# Nanobody mutations against a UPF0033 domain-containing protein

The target is a UPF0033 domain-containing protein from Pseudomonadota.

Target sequence: MGLFGGKKQTATPATASQVALDDGRSVNVDEWVDCLGDSCPRPQLMTKKALGKAASGQIVGVKIDNPTSYEAVLAMLPELGGTLLGSPKGERGWQVVIRRN

Starting nanobody: QVQLQESGGGLVQAGGSLRLSCAASGRSIIFYVMGWYRQAPGKERELVATIRPSGSTKYADSVRGRFTIARDNAKNTVYLQMNSLNPEDTAVYYCNAKALGYIEPESYDYWGQGTQVTVSS

Folding the sequences together gives this model.
Amino acid sequence: MGLFGGKKQTATPATASQVALDDGRSVNVDEWVDCLGDSCPRPQLMTKKALGKAASGQIVGVKIDNPTSYEAVLAMLPELGGTLLGSPKGERGWQVVIRRN
Amino acid sequence: QVQLQESGGGLVQAGGSLRLSCAASGRSIIFYVMGWYRQAPGKERELVATIRPSGSTKYADSVRGRFTIARDNAKNTVYLQMNSLNPEDTAVYYCNAKALGYIEPESYDYWGQGTQVTVSS
């Protein structure tokens, strides 16, 4: 599983994987985690699980609509080895966009 | 290790308005509960307003309805819009960042140097 695998692909399944960040960048999310309607601790646990499975450089997006869970996930990211790229609002709540270090 | 720099203070007549800015560097403010505190001569430092990463705000009773805290994550800056100022608002205003949980052990609060607001009657 190489760092350059995604750049050699010629076809993209493109099911709404791209997210516009607040700073004007657009990123493609490799894995979505749906935590809408969840309370603590499920968003934290699911985020940890997804980051643990992701390869370095992969982008994980987490959909969260509970404010307490959103803040808890943000607080965990350094310890989980994730870099926050942004957390733009979605249709509901936040789309927390994280690059696996 | 966030560093905070306040600006926008000054002398203003009662009934006037000012907007304070707090520019942060070193770390993104999205990881902090950001706040404004003030200290008048001879008084203890007191909370004015806070804003959480979620956008939830809290205000001191003395400023509710007159002051508005806002954050701009892309500019890494927090603002305090102060309207209907009165002489009792005269103080040094300090920006504060309080880390969320595991971000920075042992050092919860970071403070700016302060900006003077003076409201004359």

All structures and binding effects described here are predicted by computation, and none was measured.

Round 1. S54N in the binder's CDR2 scores far below the starting sequence. S54 lies against target P67, E71 and W94 and hydrogen-bonds to E71, including through the backbone. The asparagine variant cannot be placed reliably on the target, which suggests that the longer amide does not fit serine's hydrogen-bond geometry.

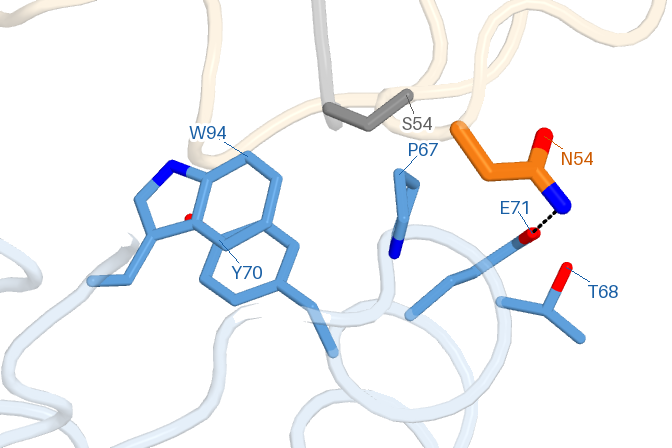
S54N near target P67, E71 and W94, with the old side chain gray, the new one orange and target residues blue. Here and below, any dashes link polar atoms that lie close in one sampled model; a bond that most other predictions lack is treated as absent in the text.

Round 2. Y102F in CDR3 leaves predicted binding essentially unchanged, so the parent sequence is kept. Y102 only grazes target A75 and E79, and phenylalanine makes no lasting contact, so the hydroxyl appears dispensable. Binder I30 and F31 lose contact with target L74 at no evident cost.

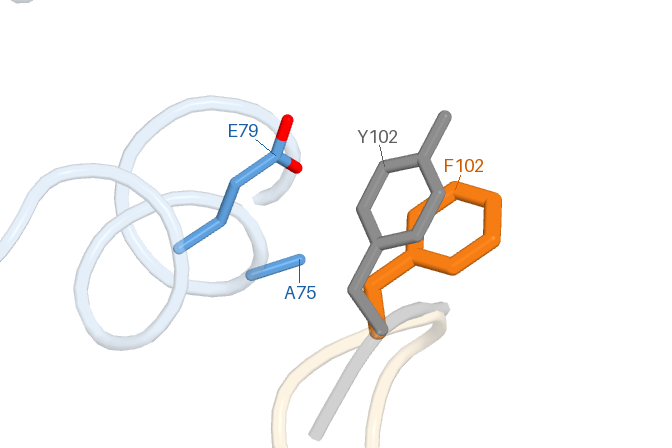
Y102F beside target A75 and E79.

Round 3. I30Y+P53R is predicted to bind much worse. In the parent sequence, I30 in CDR1 rests on target L74 and L84, and P53 in CDR2 on target E71. The variant has no dependable binding mode. Either larger side chain could crowd the interface, and losing proline could loosen CDR2.

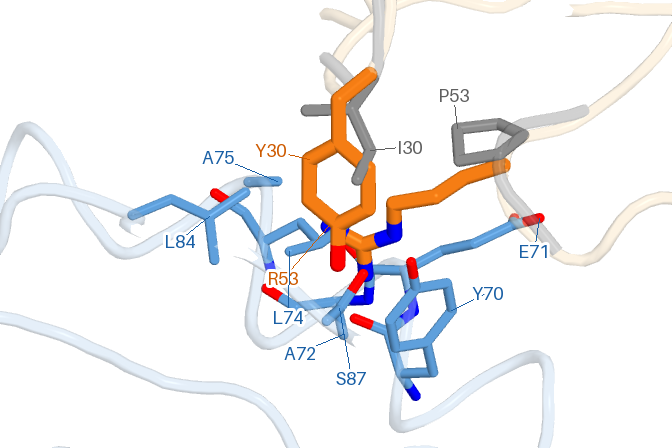
I30Y+P53R overlaid on the parent pose, with target E71, L74 and L84.

Round 4. F31L in CDR1 scores above the parent sequence and is carried forward. Leucine keeps the contact with target L84 but gives up L74. Meanwhile, binder P53 gains target L74, and binder framework residue A74 meets target D22. The smaller hydrophobic side chain may let neighboring parts of the binder settle closer.

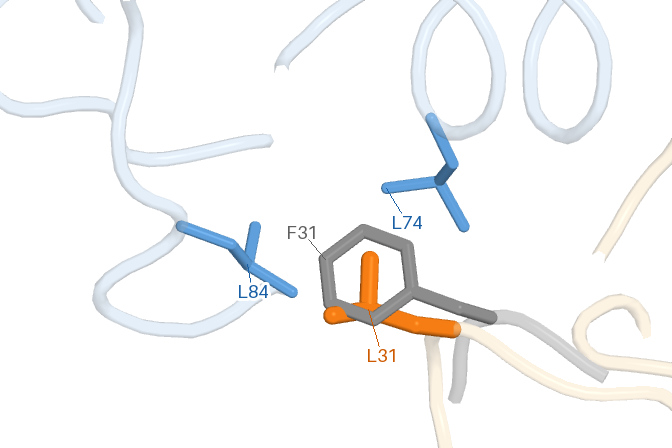
F31L with target L74 and L84.

Round 5. For Y102G+I103G the predicted effect is positive, and both mutations are kept. In the current parent sequence, these CDR3 residues only brush the target, Y102 at A75 and E79 and I103 at A75. Neither glycine makes a persistent contact. Removing poorly engaged bulk may help, but the contacts do not explain the gain.

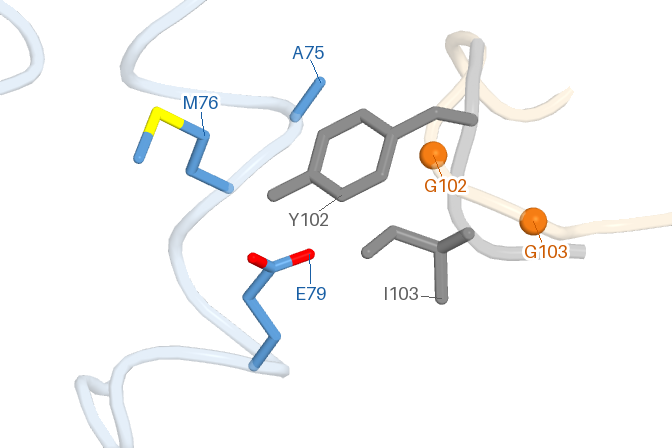
Y102G+I103G near target A75, M76 and E79.

Round 6. I30L+L31M is predicted to bind better and becomes the parent sequence. Position 30 stays on target L84, while M31 reaches target L74 and P78 as well as L84. Binder S54 loses its contact with target P67. Flexible, unbranched methionine plausibly suits this hydrophobic patch, although this round cannot divide the credit between the mutations.

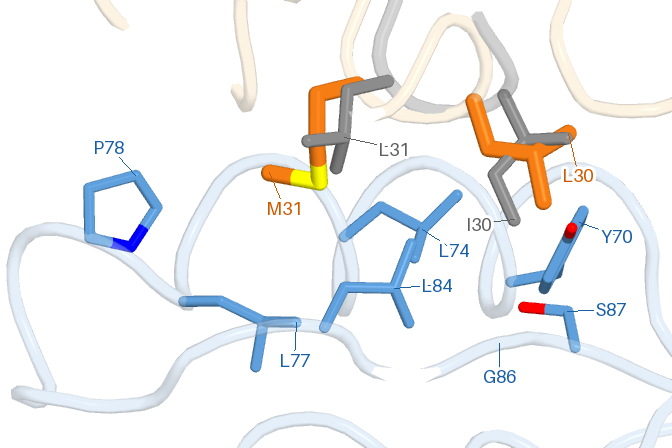
I30L+L31M with target L74, P78 and L84.

Round 7. L100F+G101K in CDR3 scores below the parent sequence. L100 sits against target L74 and A75, whereas phenylalanine meets E71 and A75. K101, like the glycine, only skims target A75. Binder M31 also loses target L74, and framework N73 loses target D22. Poorer coverage of the target's hydrophobic L74 may account for the decline.

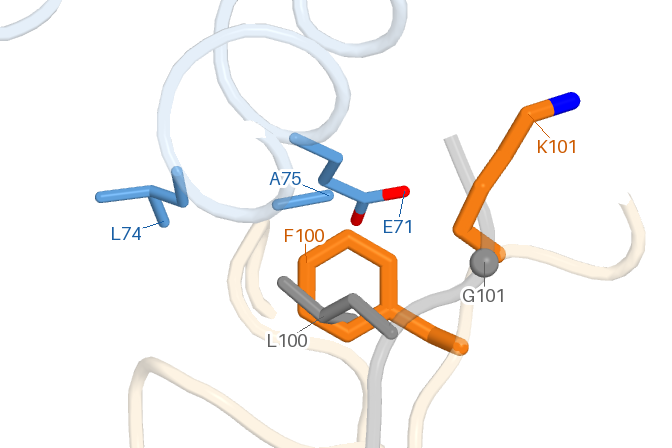
L100F+G101K beside target E71, L74 and A75.

Round 8. The reversion L30I has a negative predicted effect. Both isomers contact target L84, but with isoleucine, binder M31 no longer reaches target P78, while binder S54 regains target P67. This isolates a preference for leucine in the M31 background, perhaps because branching near the backbone changes how the adjacent methionine sits.

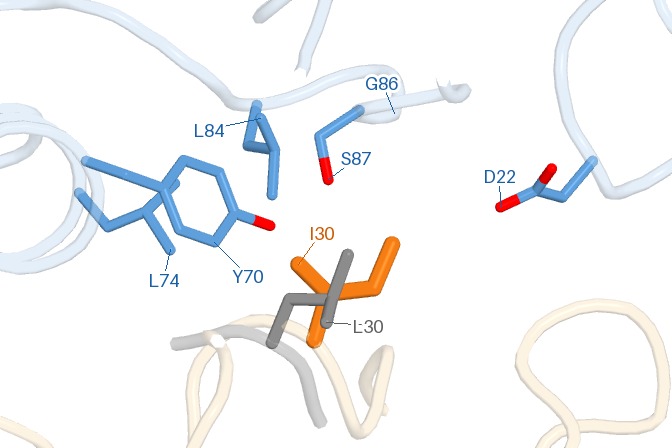
L30I with target Y70, L74 and L84.

Round 9. L30I+Y108E scores far below the parent sequence. As in round 8, I30 keeps target L84 and binder M31 loses target P78. The steeper drop points to an added cost from Y108E, yet neither residue at this CDR3 position holds a target contact. An effect on loop conformation or charge is possible, but the contacts leave it unexplained.

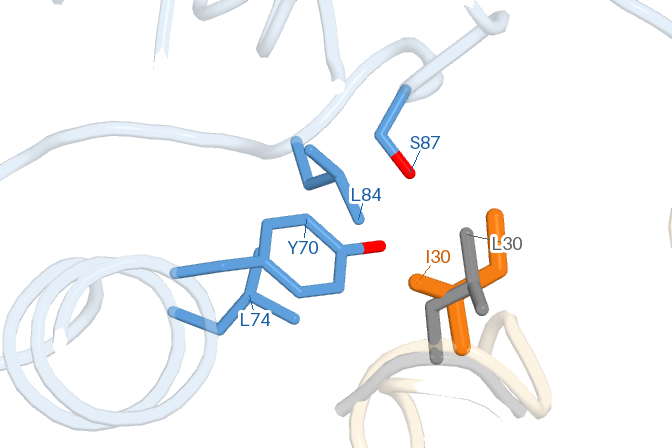
L30I near target L74, L84 and S87.

Round 10. With R52G+P53V, predicted binding is much worse. Binder R52 forms a salt bridge with target E71, and P53 lies against target E71 and L74. The variant finds no well-defined position on the target. It lacks both the positive charge and the rigid proline, and either loss could unsettle CDR2.

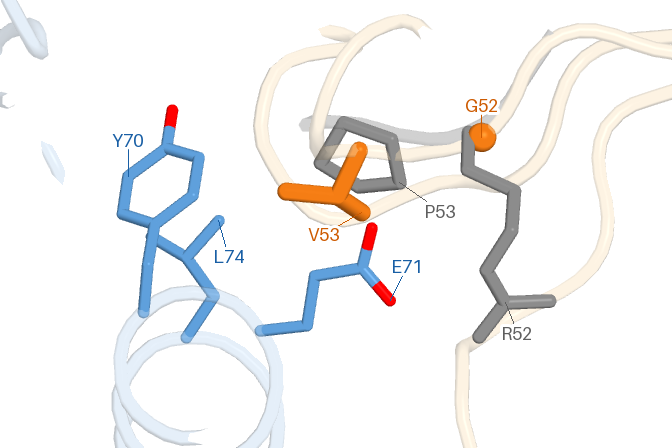
R52G+P53V overlaid on the parent pose, with target Y70, E71 and L74.

Round 11. M31L+P53F has a strongly negative predicted effect. Binder M31 normally spans target L74, P78 and L84, and P53 touches target E71 and L74, but no reliable complex emerges for the variant. Since earlier parent sequences accommodate L31, the bulky ring at position 53 is the likelier cause.

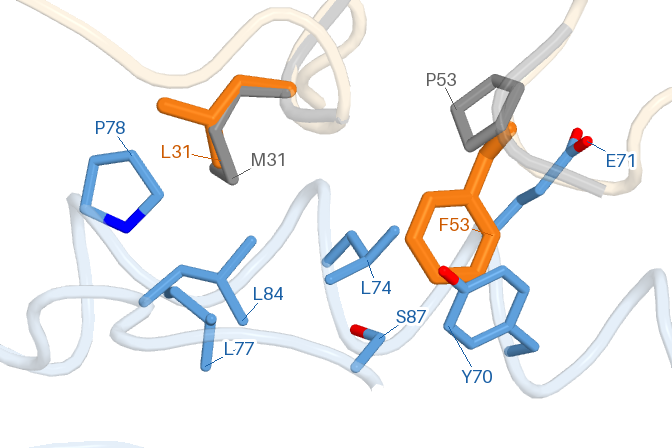
M31L+P53F overlaid on the parent pose, with target E71, L74, P78 and L84.

Round 12. L30I+M31Y is predicted to bind far worse. I30 adds target L74 to its L84 contact, while Y31 keeps target L74 and P78 but loses L84. Binder P53 and L100 both come off target L74, and N73 leaves target D22, although S54 regains target P67. The rigid phenol may displace its neighbors, adding to the cost of L30I.

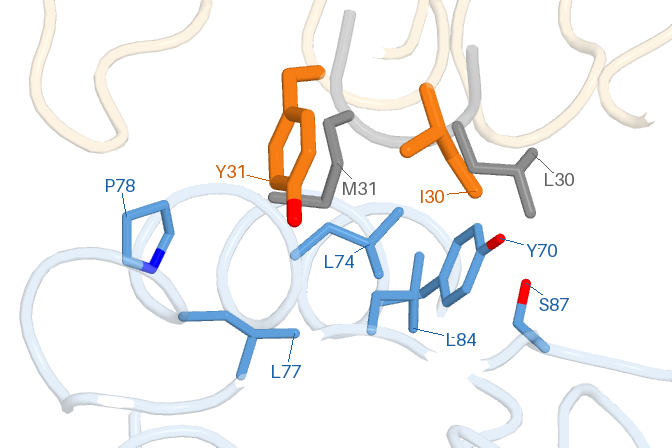
L30I+M31Y beside target L74, P78 and L84.

Round 13. P53F+S54A falls far below the parent sequence. It replaces the proline lying on target E71 and L74 and removes the serine hydroxyl beside E71, and the resulting placement is uncertain. Crowding at position 53 and lost hydrogen bonding at position 54 are both plausible causes.

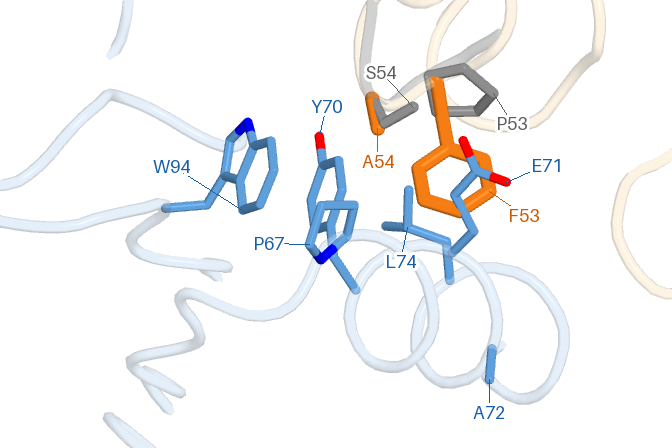
P53F+S54A overlaid on the parent pose, with target E71, L74 and W94.

Round 14. For L30I+M31I the predicted effect is negative. I30 touches target L74 and G86 in addition to L84, and binder S54 regains target P67. I31, however, keeps only target L84, losing L74 and P78. The new contacts apparently fail to make up for the reach of the leucine and methionine pair.

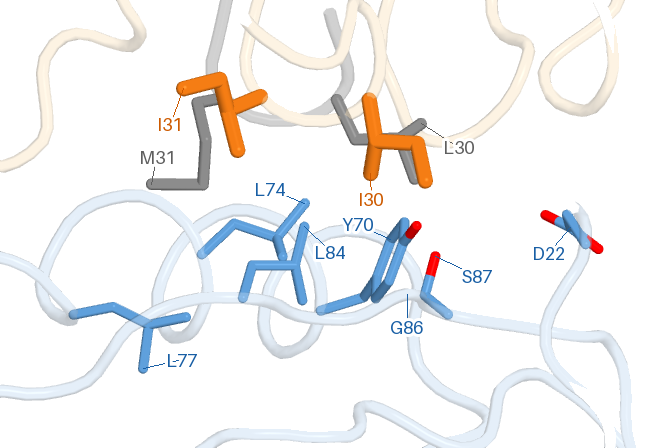
L30I+M31I with target L74, L84 and G86.

Round 15. R52H scores far below the parent sequence. Arginine both packs against target E71 and pairs with its charge, whereas the histidine variant has no trustworthy docked position. Histidine is shorter and mostly neutral, so this single mutation suggests that the site needs arginine's length, its charge or both.

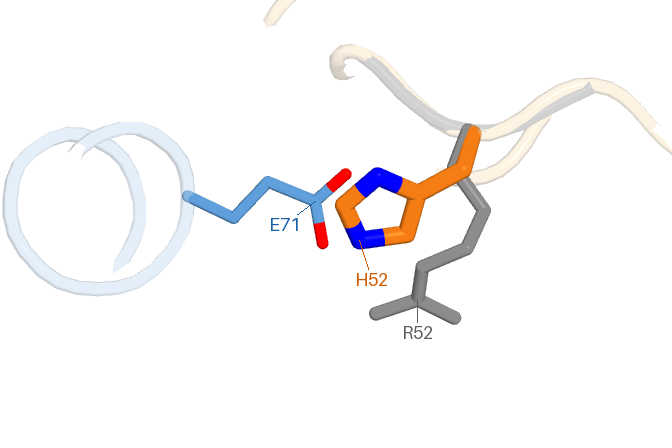
R52H overlaid on the parent pose, with target E71.

Round 16. R52Y+S54L is predicted to bind much worse. Tyrosine cannot reproduce the salt bridge from R52 to target E71, and leucine puts nonpolar bulk where S54 hydrogen-bonds to E71 and touches target W94. No convincing binding mode remains, consistent with a need for polar partners around this glutamate.

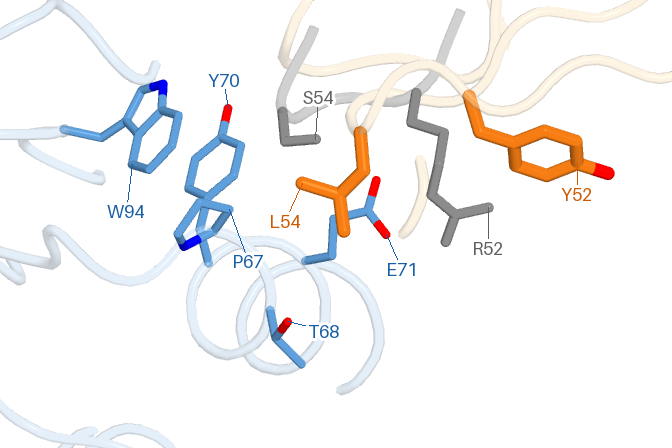
R52Y+S54L near target P67, E71 and W94.

Round 17. The predicted effect of R52K+S54F is strongly negative. K52 touches target E71 without arginine's salt bridge. F54 contacts target P67, Y70, E71 and W94 but keeps only the backbone hydrogen bond to E71. The binder shifts, and its R27 forms salt bridges with target D22 and D23, while its L30 loses target L84 and its M31 loses target L74 and P78. The new interactions seem a poor substitute for the old.

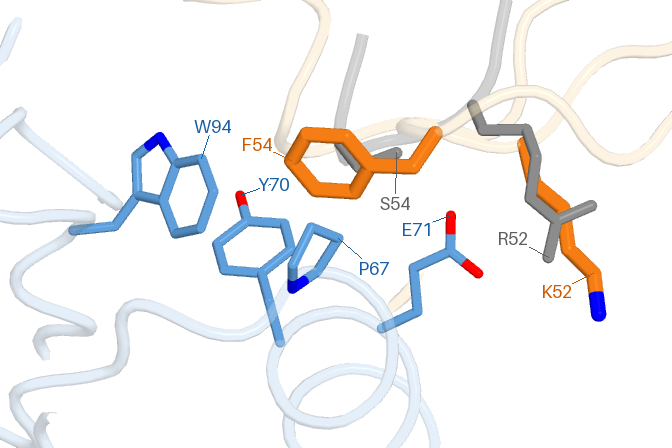
R52K+S54F with target P67, Y70, E71 and W94.

The best design is the parent sequence established in round 6. It carries I30L+F31M+Y102G+I103G relative to the start, is predicted to bind far better, and has a confidently modelled interface.

Final sequence: QVQLQESGGGLVQAGGSLRLSCAASGRSILMYVMGWYRQAPGKERELVATIRPSGSTKYADSVRGRFTIARDNAKNTVYLQMNSLNPEDTAVYYCNAKALGGGEPESYDYWGQGTQVTVSS

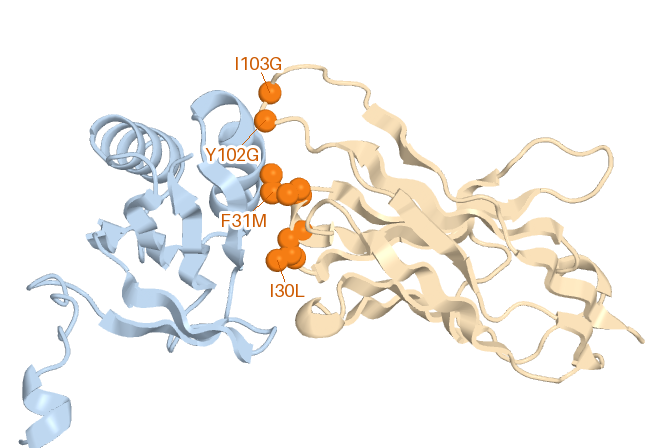
The final complex, with the target pale blue, the binder pale orange and side chains that differ from the start as orange spheres.

The predictions favor a binder that grips the target's helical E71 through CDR2. Binder R52 supplies a long, positively charged side chain, P53 a compact and rigid one, and S54 a small hydrogen-bonding one beside target W94. Every variant that alters these positions scores far lower, although P53 is never changed alone.

They also favor aliphatic side chains over the hydrophobic patch formed by target L74, P78 and L84. The best combination has binder L30 on target L84, flexible M31 across the patch and L100 on target L74 and A75, with framework N73 and A74 resting on target D22. Binder positions 102 and 103 need no side chains and do better as a pair of glycines.

The predictions argue against replacing R52, adding bulk at positions 53 or 54, or putting isoleucine at position 30 beside M31. Aromatic residues at position 31, the L100F+G101K pair and Y108E also appear unfavorable, though much of that evidence comes from paired mutations.